Editing an antibody Fv against a bacterial DUF2249 protein

The target was a DUF2249 domain-containing protein from bacteria.

Target sequence: MIQTNAIKVIDGRGLEPPEPFMLMMEALNGSCPGEATLLLLLREPFPLYHALDAGGFAYQTRHAADGTVEILGWRSPE

Starting antibody Fv: VH: QVQLVQSGAEVKKPGASVKVSCKASGYTFNGKQINWVRQAPGQGLEWMGEIILVTGVTYYDEKFQGRVTMTRDTSISTAYMELSRLRSDDTAVYYCARNRQKSGKNFAYWGQGTTVTVSS VL: DIQMTQSPSFLSASVGDRVTITCRASQSVSSNLAWYQQKPEKAPKRLIYKASILDSGVPSRFSGSGSGTEFTLTISSLQPEDFATYYCQQDFGGQNTFGQGTKLEIK

The two are predicted to dock like this:
């Protein structure tokens, strides 16, 4: 169960590639440290993980009971 | 050399609260999450929840929802777990733990544990 | 929640034996499974993550296999220092859950 007041949510479960990818990257690139973006998908987005790593973002994936794949991303401080 | 050093043992009465600290060194504190896992005497490991340090985002196990609060103070590289309305079956060793990898929710580094005893 | 069931709960074996501990998930956890060793009065130590990747510094006699709902930890030649309790843990779902543990006793 997520507990926060600073999460942007992108529901990508009805969207066609590459739109969920683009929305996630746009949100993260515009985000400040301490802000998180939650992307909702129906399948695990392995290509997205490479882009997140290359962009200096951290992420955490959870598989909800209803089959939703939840990817929480944020800027990784150095 | 990642190290997680926890606060000392606590003895509490039923109904009280306990706050355990976990100070991290050897890594950038804000880049990772801290998980809390407890173990009652003679029992197995029980995940309580986690906090993502840079964002403050928390996830709690349903068993502890409403009684547990996880926080952090980035200025002193310290995470906290507070458990309220203590009962005798909350007697356990409480561990903080974190992953080494960028992803995944399993734990390469563990604190030494904090014994919390709840008795009348 | 995803329930993790280990078997056996207790195991007694001799030095040099091949030992197998299994972990079953109530639903698929893909390869998102870790194994931990815990000795008395010490914190757990991660042995394996992603079902089969051996953590650095862990002896090569330890190995993990499986995916989906069935997973195995194997110790190919048991050593005296392997007396411990072993836990599996899934990190696939929204919450993390551990198996109930397998206590390994050395004869």
């Amino acid at each position: 169960m997520i507990q926060t007041n600073a999460i942007k949510v992108i529901d990508g479960r009805g969207l066609e590639p590459p739109e969920p990818f683009m929305l996630m990257m746009e949100a993260l690139n515009g985000s400040c440290p301490g802000e998180a973006t939650l992307l909702l998908l129906l399948r695990e987005p392995f290509p997205l993980y490479h882009a997140l790593d290359a962009g200096g973002f951290a992420y955490q994936t959870r598989h909800a009971a209803d089959g939703t794949v939840e990817i929480l991303g944020w800027r990784s401080p150095e | 050399q990642v190290q997680l050093v926890q606060s000392g043992a606590e003895v509490k009465k039923p109904g009280a609260s306990v706050k355990v600290s976990c100070k991290a060194s050897g890594y950038t504190f804000n880049g990772k999450q801290i998980n809390w896992v407890r173990q009652a005497p003679g029992q197995g490991l029980e995940w309580m929840g986690e906090i993502i340090l840079v964002t403050g985002v928390t996830y709690y196990d349903e068993k502890f929802q409403g009684r547990v609060t996880m926080t952090r103070d980035t200025s002193i590289s310290t995470a906290y777990m507070e458990l309220s309305r203590l009962r005798s079956d909350d007697t356990a060793v409480y561990y903080c733990a974190r992953n080494r990898q960028k992803s995944g929710k399993n734990f390469a580094y563990w604190g030494q544990g904090t014994t919390v005893t709840v008795s009348s | 929640d995803i329930q993790m069931t280990q078997s056996p709960s207790f195991l007694s074996a001799s030095v040099g034996d091949r030992v197998t501990i299994t972990c079953r998930a109530s639903q698929s956890v893909s390869s998102n499974l870790a194994w931990y060793q815990q000795k008395p009065e010490k914190a757990p130590k991660r042995l394996i993550y992603k079902a089969s990747i051996l953590d650095s510094g862990v002896p090569s006699r330890f190995s993990g296999s499986g995916s989906g709902t069935e997973f195995t930890l194997t110790i190919s030649s048991l050593q005296p220092e392997d007396f411990a309790t072993y836990y599996c843990q899934q990190d696939f779902g929204g919450q993390n859950t551990f198996g109930q543990g397998t206590k390994l006793e050395i004869k």

All structures and binding outcomes described here were predicted by computation, and none was measured.

The first design carried H:K105T in CDR-H3 (H: and L: mark the binder's heavy and light chains, target residues have no prefix, and each chain is numbered sequentially). The lysine had rested against Q60 and R62 and hydrogen-bonded to the T61 backbone. Relative to the starting design, the edit gave an equivalent predicted binder, so the start remained the incumbent, the best design so far. The threonine hydrogen-bonded to Q60. That bond, and the removal of a positive charge beside R62, may have offset the lost contacts.

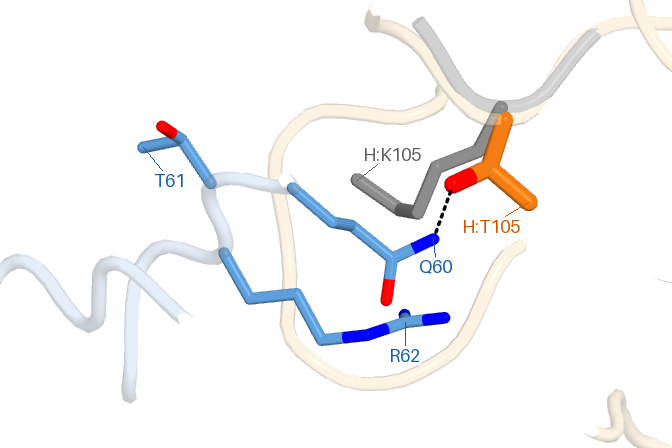
H:K105T near Q60, T61 and R62, with the old side chain in gray, the new one in orange and target residues in blue. These views use one predicted model apiece and draw its polar contacts as dashes; the text counts only contacts that most of the models share.

The next design made L:G94E in CDR-L3, where the glycine backbone had hydrogen-bonded to R62. Predicted binding improved, and this design became the incumbent. The glutamate lay against A64, although it also came close to the similarly charged E70. Replacing glycine probably added contact surface or steadied the loop enough to outweigh any repulsion.

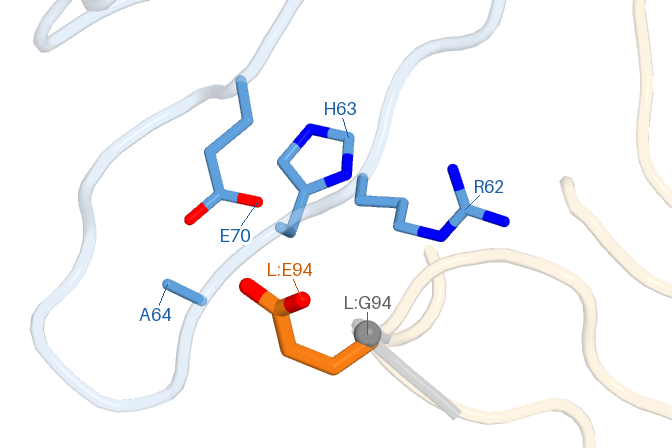
L:G94E beside R62, H63, A64 and E70.

In CDR-L1, L:N32Y replaced an asparagine that had no consistent contact with the target. The prediction put it on par with the incumbent, and it was set aside. The tyrosine reached E44 and H63 and hydrogen-bonded to E44. These contacts did not explain why nothing was gained.

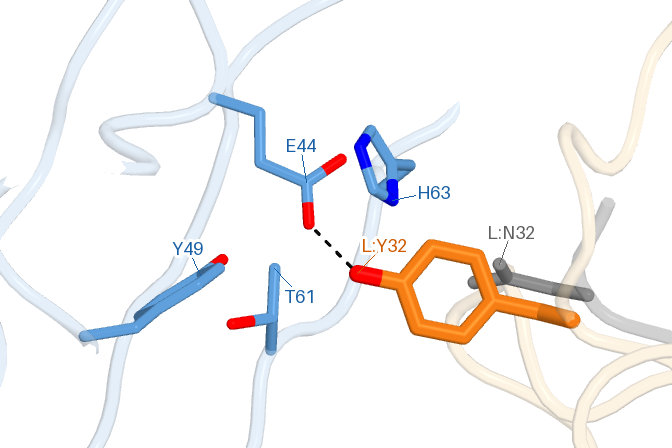
L:N32Y with E44, Y49, T61 and H63.

H:V54Q changed a CDR-H2 valine that sat against W74. It amounted to a neutral edit for modelled binding and was not kept. The glutamine also met W74, and neighboring H:T55 picked up A36. The position seemed to tolerate a polar side chain, perhaps because glutamine's methylene groups could stand in for valine.

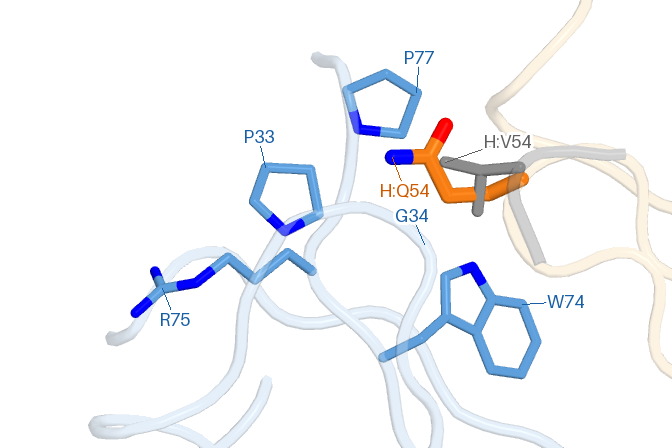
H:V54Q among G34, W74, R75 and P77.

H:G31A added a methyl group to a CDR-H1 glycine that had only grazed P77. Compared with the incumbent, this made a better predicted binder, and the edit was carried forward with L:G94E. The alanine settled against E78, the target's C-terminal residue. It may have filled a small gap, restrained the loop, or both.

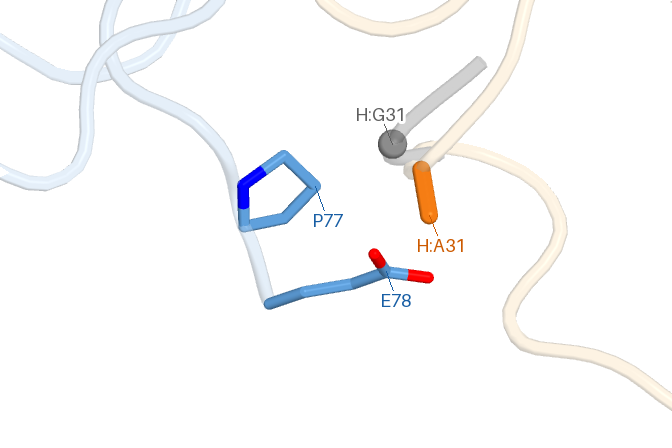
H:G31A next to P77 and E78.

The next design paired H:N30Y with H:S103I. The asparagine had made glancing contact with P77, as had the serine with Y59. Computed binding worsened, and both edits were dropped. Each new side chain pressed more fully on its partner and H:V54 gained P77, but H:A31 lost E78. The added bulk may have shifted CDR-H1, though neither edit could be blamed alone.

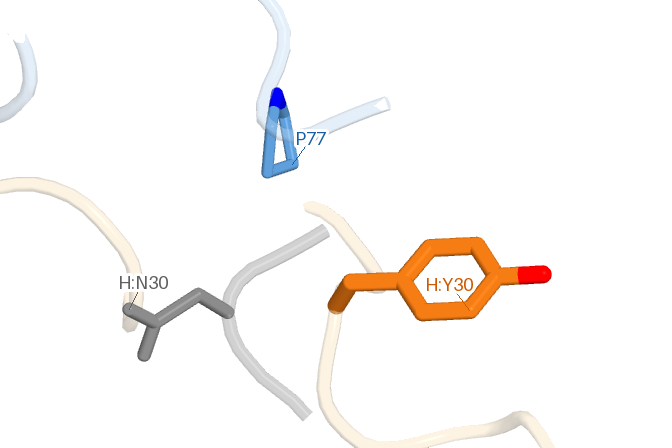
H:N30Y beside P77.

H:T28N and H:N30L were then made together in CDR-H1. The threonine had no lasting target contact, and the asparagine only brushed P77. The pair was predicted to be a likely better binder than the incumbent and took its place. H:L30 rested on P77 and H:N28 skimmed P77 and E78, while an on-and-off hydrogen bond from the L:E94 backbone to R62 disappeared. Leucine against proline's nonpolar ring was a plausible source of the gain, but the two edits were not separated.

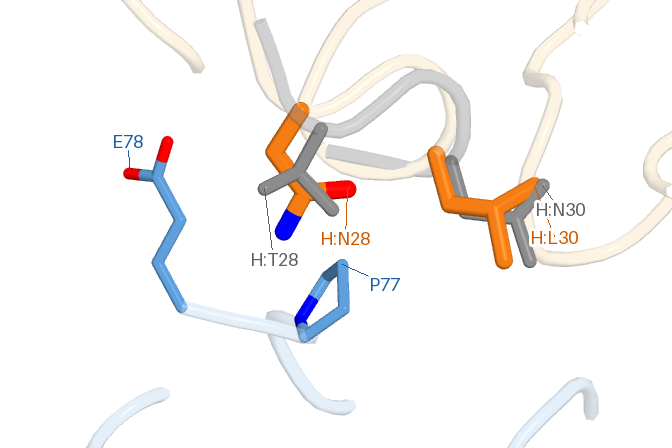
H:N30L and H:T28N near P77 and E78.

L:F92Y added a hydroxyl to a CDR-L3 phenylalanine that lay against H63 and hydrogen-bonded to it through its own backbone. This counted as a neutral edit for predicted binding, and phenylalanine stayed. Tyrosine reproduced the same contacts, presumably because they depended on the ring and main chain that both residues share.

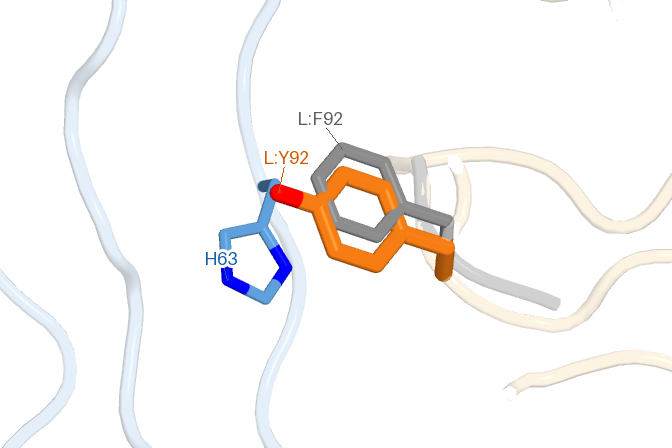
L:F92Y next to H63.

Another design combined H:Q33F with L:E94K. The glutamine had leaned on W74, while the glutamate touched A64, sat near E70 and shared a backbone hydrogen bond with H63. Relative to the incumbent, the pair made a far poorer predicted binder and was discarded. The lysine kept the A64 and H63 contacts, bonded to R62 through its backbone and formed a salt bridge with E70. The phenylalanine left W74 and scarcely reached Q60. A poorly accommodated ring at H:33 therefore seemed the likelier cause, although the lysine could not be cleared.

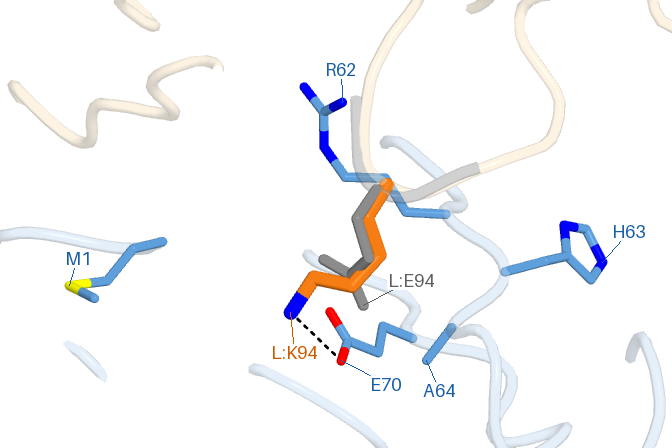
L:E94K with R62, H63, A64 and E70.

H:K105R returned to the lysine that lay along Q60 and R62 and bonded to the T61 backbone. Modelled binding held, and the incumbent stood. Arginine kept the contacts with Q60 and R62, still placing positive charge near the latter, but lost the bond to T61. That bond appeared dispensable, as it had with threonine.

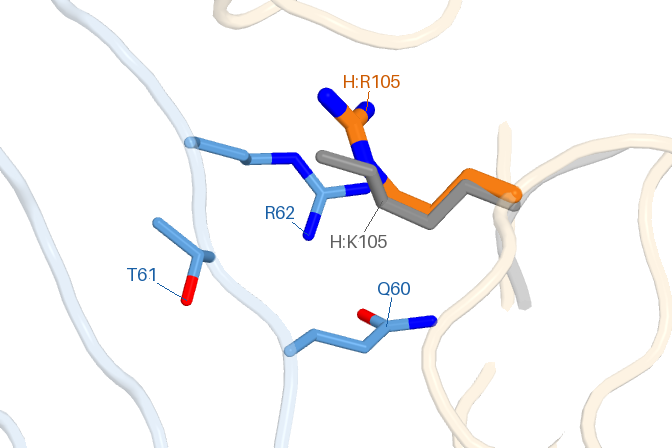
H:K105R alongside Q60, T61 and R62.

H:T55I altered a CDR-H2 threonine nestled against G34, A36 and W74. The result was computed to be about level with the incumbent and was not adopted. Isoleucine kept G34 and W74 but not A36. Meanwhile H:Q33 lost W74, and H:V57 lost I7 and L72. A more hydrophobic side chain might have compensated, but the contacts alone did not account for the even result.

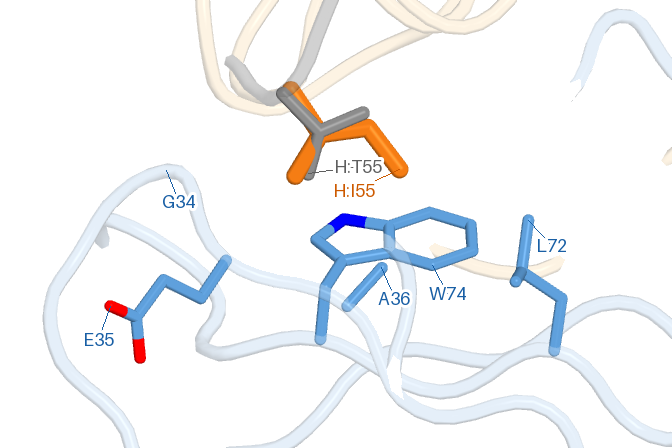
H:T55I among G34, A36, L72 and W74.

H:L30F replaced the leucine resting on P77. It was a downgrade to predicted binding, so leucine stayed. The phenylalanine made only slight contact with P77, although H:V54 now reached that proline. Because this edit came alone, it suggested that a branched aliphatic side chain fitted here better than a rigid aromatic ring, consistent with the earlier design containing H:N30Y.

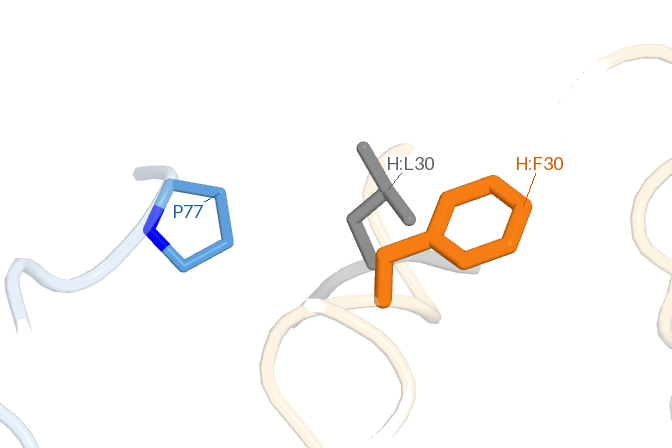
H:L30F beside P77.

H:K102P and H:K105R came together in CDR-H3. H:K102 had touched A58 and hydrogen-bonded to the F57 backbone, while H:K105 met Q60, T61 and R62. Against the incumbent, the pair made an equivalent predicted binder and was not retained. The proline merely grazed Y59, the arginine again lay on Q60 and R62, and L:E94 regained its backbone bond to R62. The contacts of H:K102 apparently mattered little, or their loss was offset elsewhere.

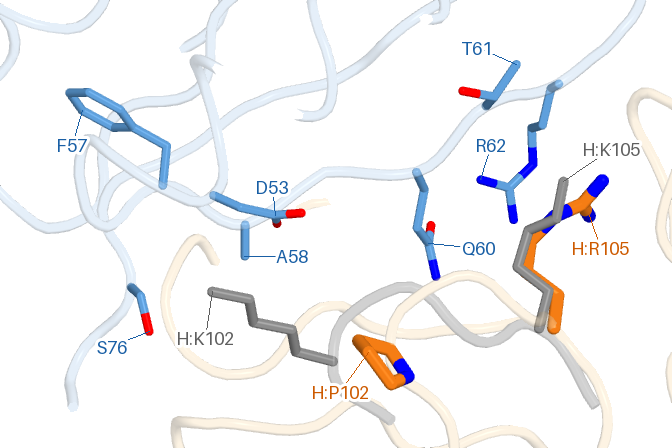
H:K105R and H:K102P with F57, A58, Q60, T61 and R62.

H:V54A and H:S103G both shortened side chains. The valine had touched W74, and the serine by now lay against Y59 and hydrogen-bonded to its backbone. Expected binding held steady, leaving the incumbent in place. The alanine met P77, the glycine backbone bonded to Q60, L:E94 came against E70, and H:Q33 lost W74. The new contacts may have roughly replaced the old.

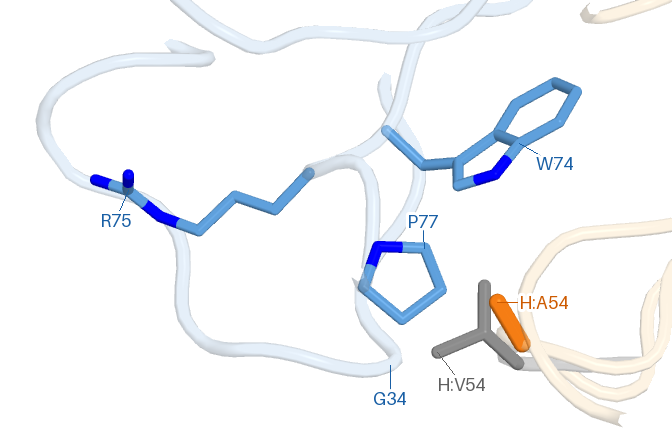
H:V54A near G34, W74, R75 and P77.

L:E94T removed the negative charge near E70, at a residue that touched A64 and bonded to the H63 backbone. It proved a neutral edit for computed binding, and glutamate was kept. Threonine preserved both contacts, and elsewhere H:K32 formed a salt bridge with E78. The earlier gain over glycine thus probably came from having a side chain here, with charge playing little part.

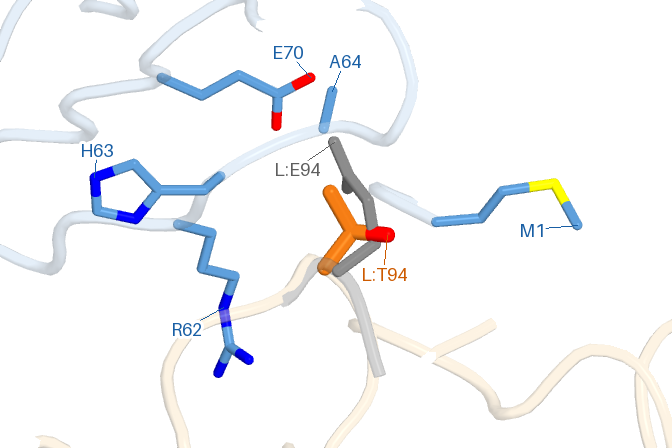
L:E94T beside R62, H63, A64 and E70.

The best design overall carried H:T28N, H:N30L, H:G31A and L:G94E. It was predicted to bind far better than the start, and its interface was modelled with confidence.

Final sequence: VH: QVQLVQSGAEVKKPGASVKVSCKASGYNFLAKQINWVRQAPGQGLEWMGEIILVTGVTYYDEKFQGRVTMTRDTSISTAYMELSRLRSDDTAVYYCARNRQKSGKNFAYWGQGTTVTVSS VL: DIQMTQSPSFLSASVGDRVTITCRASQSVSSNLAWYQQKPEKAPKRLIYKASILDSGVPSRFSGSGSGTEFTLTISSLQPEDFATYYCQQDFGEQNTFGQGTKLEIK

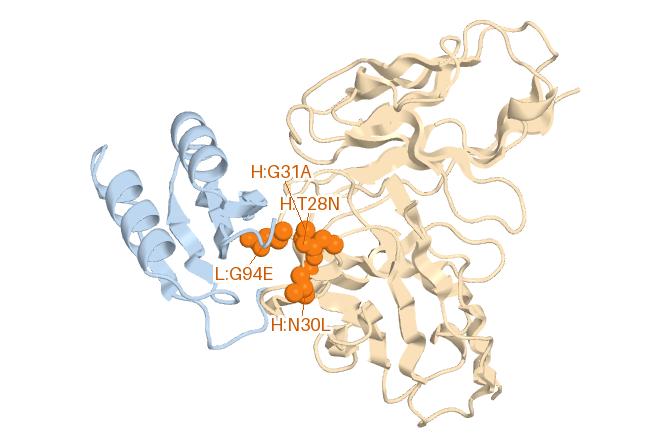
The whole final complex, with the target in pale blue, the binder in pale orange and side chains that differ from the start as orange spheres.

The predictions favored a binder that covered the target's strands from F57 to A64 and around L72 and W74. In CDR-H2, acidic H:E50 hydrogen-bonded to Q60 and formed a salt bridge with R62, while aromatic H:Y59 lay on R62 and L72. Compact, branched side chains did the nearby packing, with H:I52, H:V54 and H:T55 around W74, and H:V57 on I7 and L72. Of these, only H:54 and H:55 were varied, so the others' roles were inferred from contacts. In CDR-L3, either phenylalanine or tyrosine at L:92 served against H63, supported by backbone hydrogen bonds.

The predicted gains came at the edges of this surface. At the target's P77 and E78 tail, the favored residues were leucine at H:30, introduced together with asparagine at H:28, and alanine over glycine at H:31. At L:94, the preference was for a side chain that reached A64, with glutamate and threonine doing equally well.

The predictions argued against an aromatic ring at H:30, against H:N30Y paired with H:S103I, and most strongly against H:Q33F paired with L:E94K. H:54, H:55, H:102, H:105 and L:32 tolerated the edits tried without benefit, and an extra hydrogen bond or salt bridge was no guarantee of better predicted binding.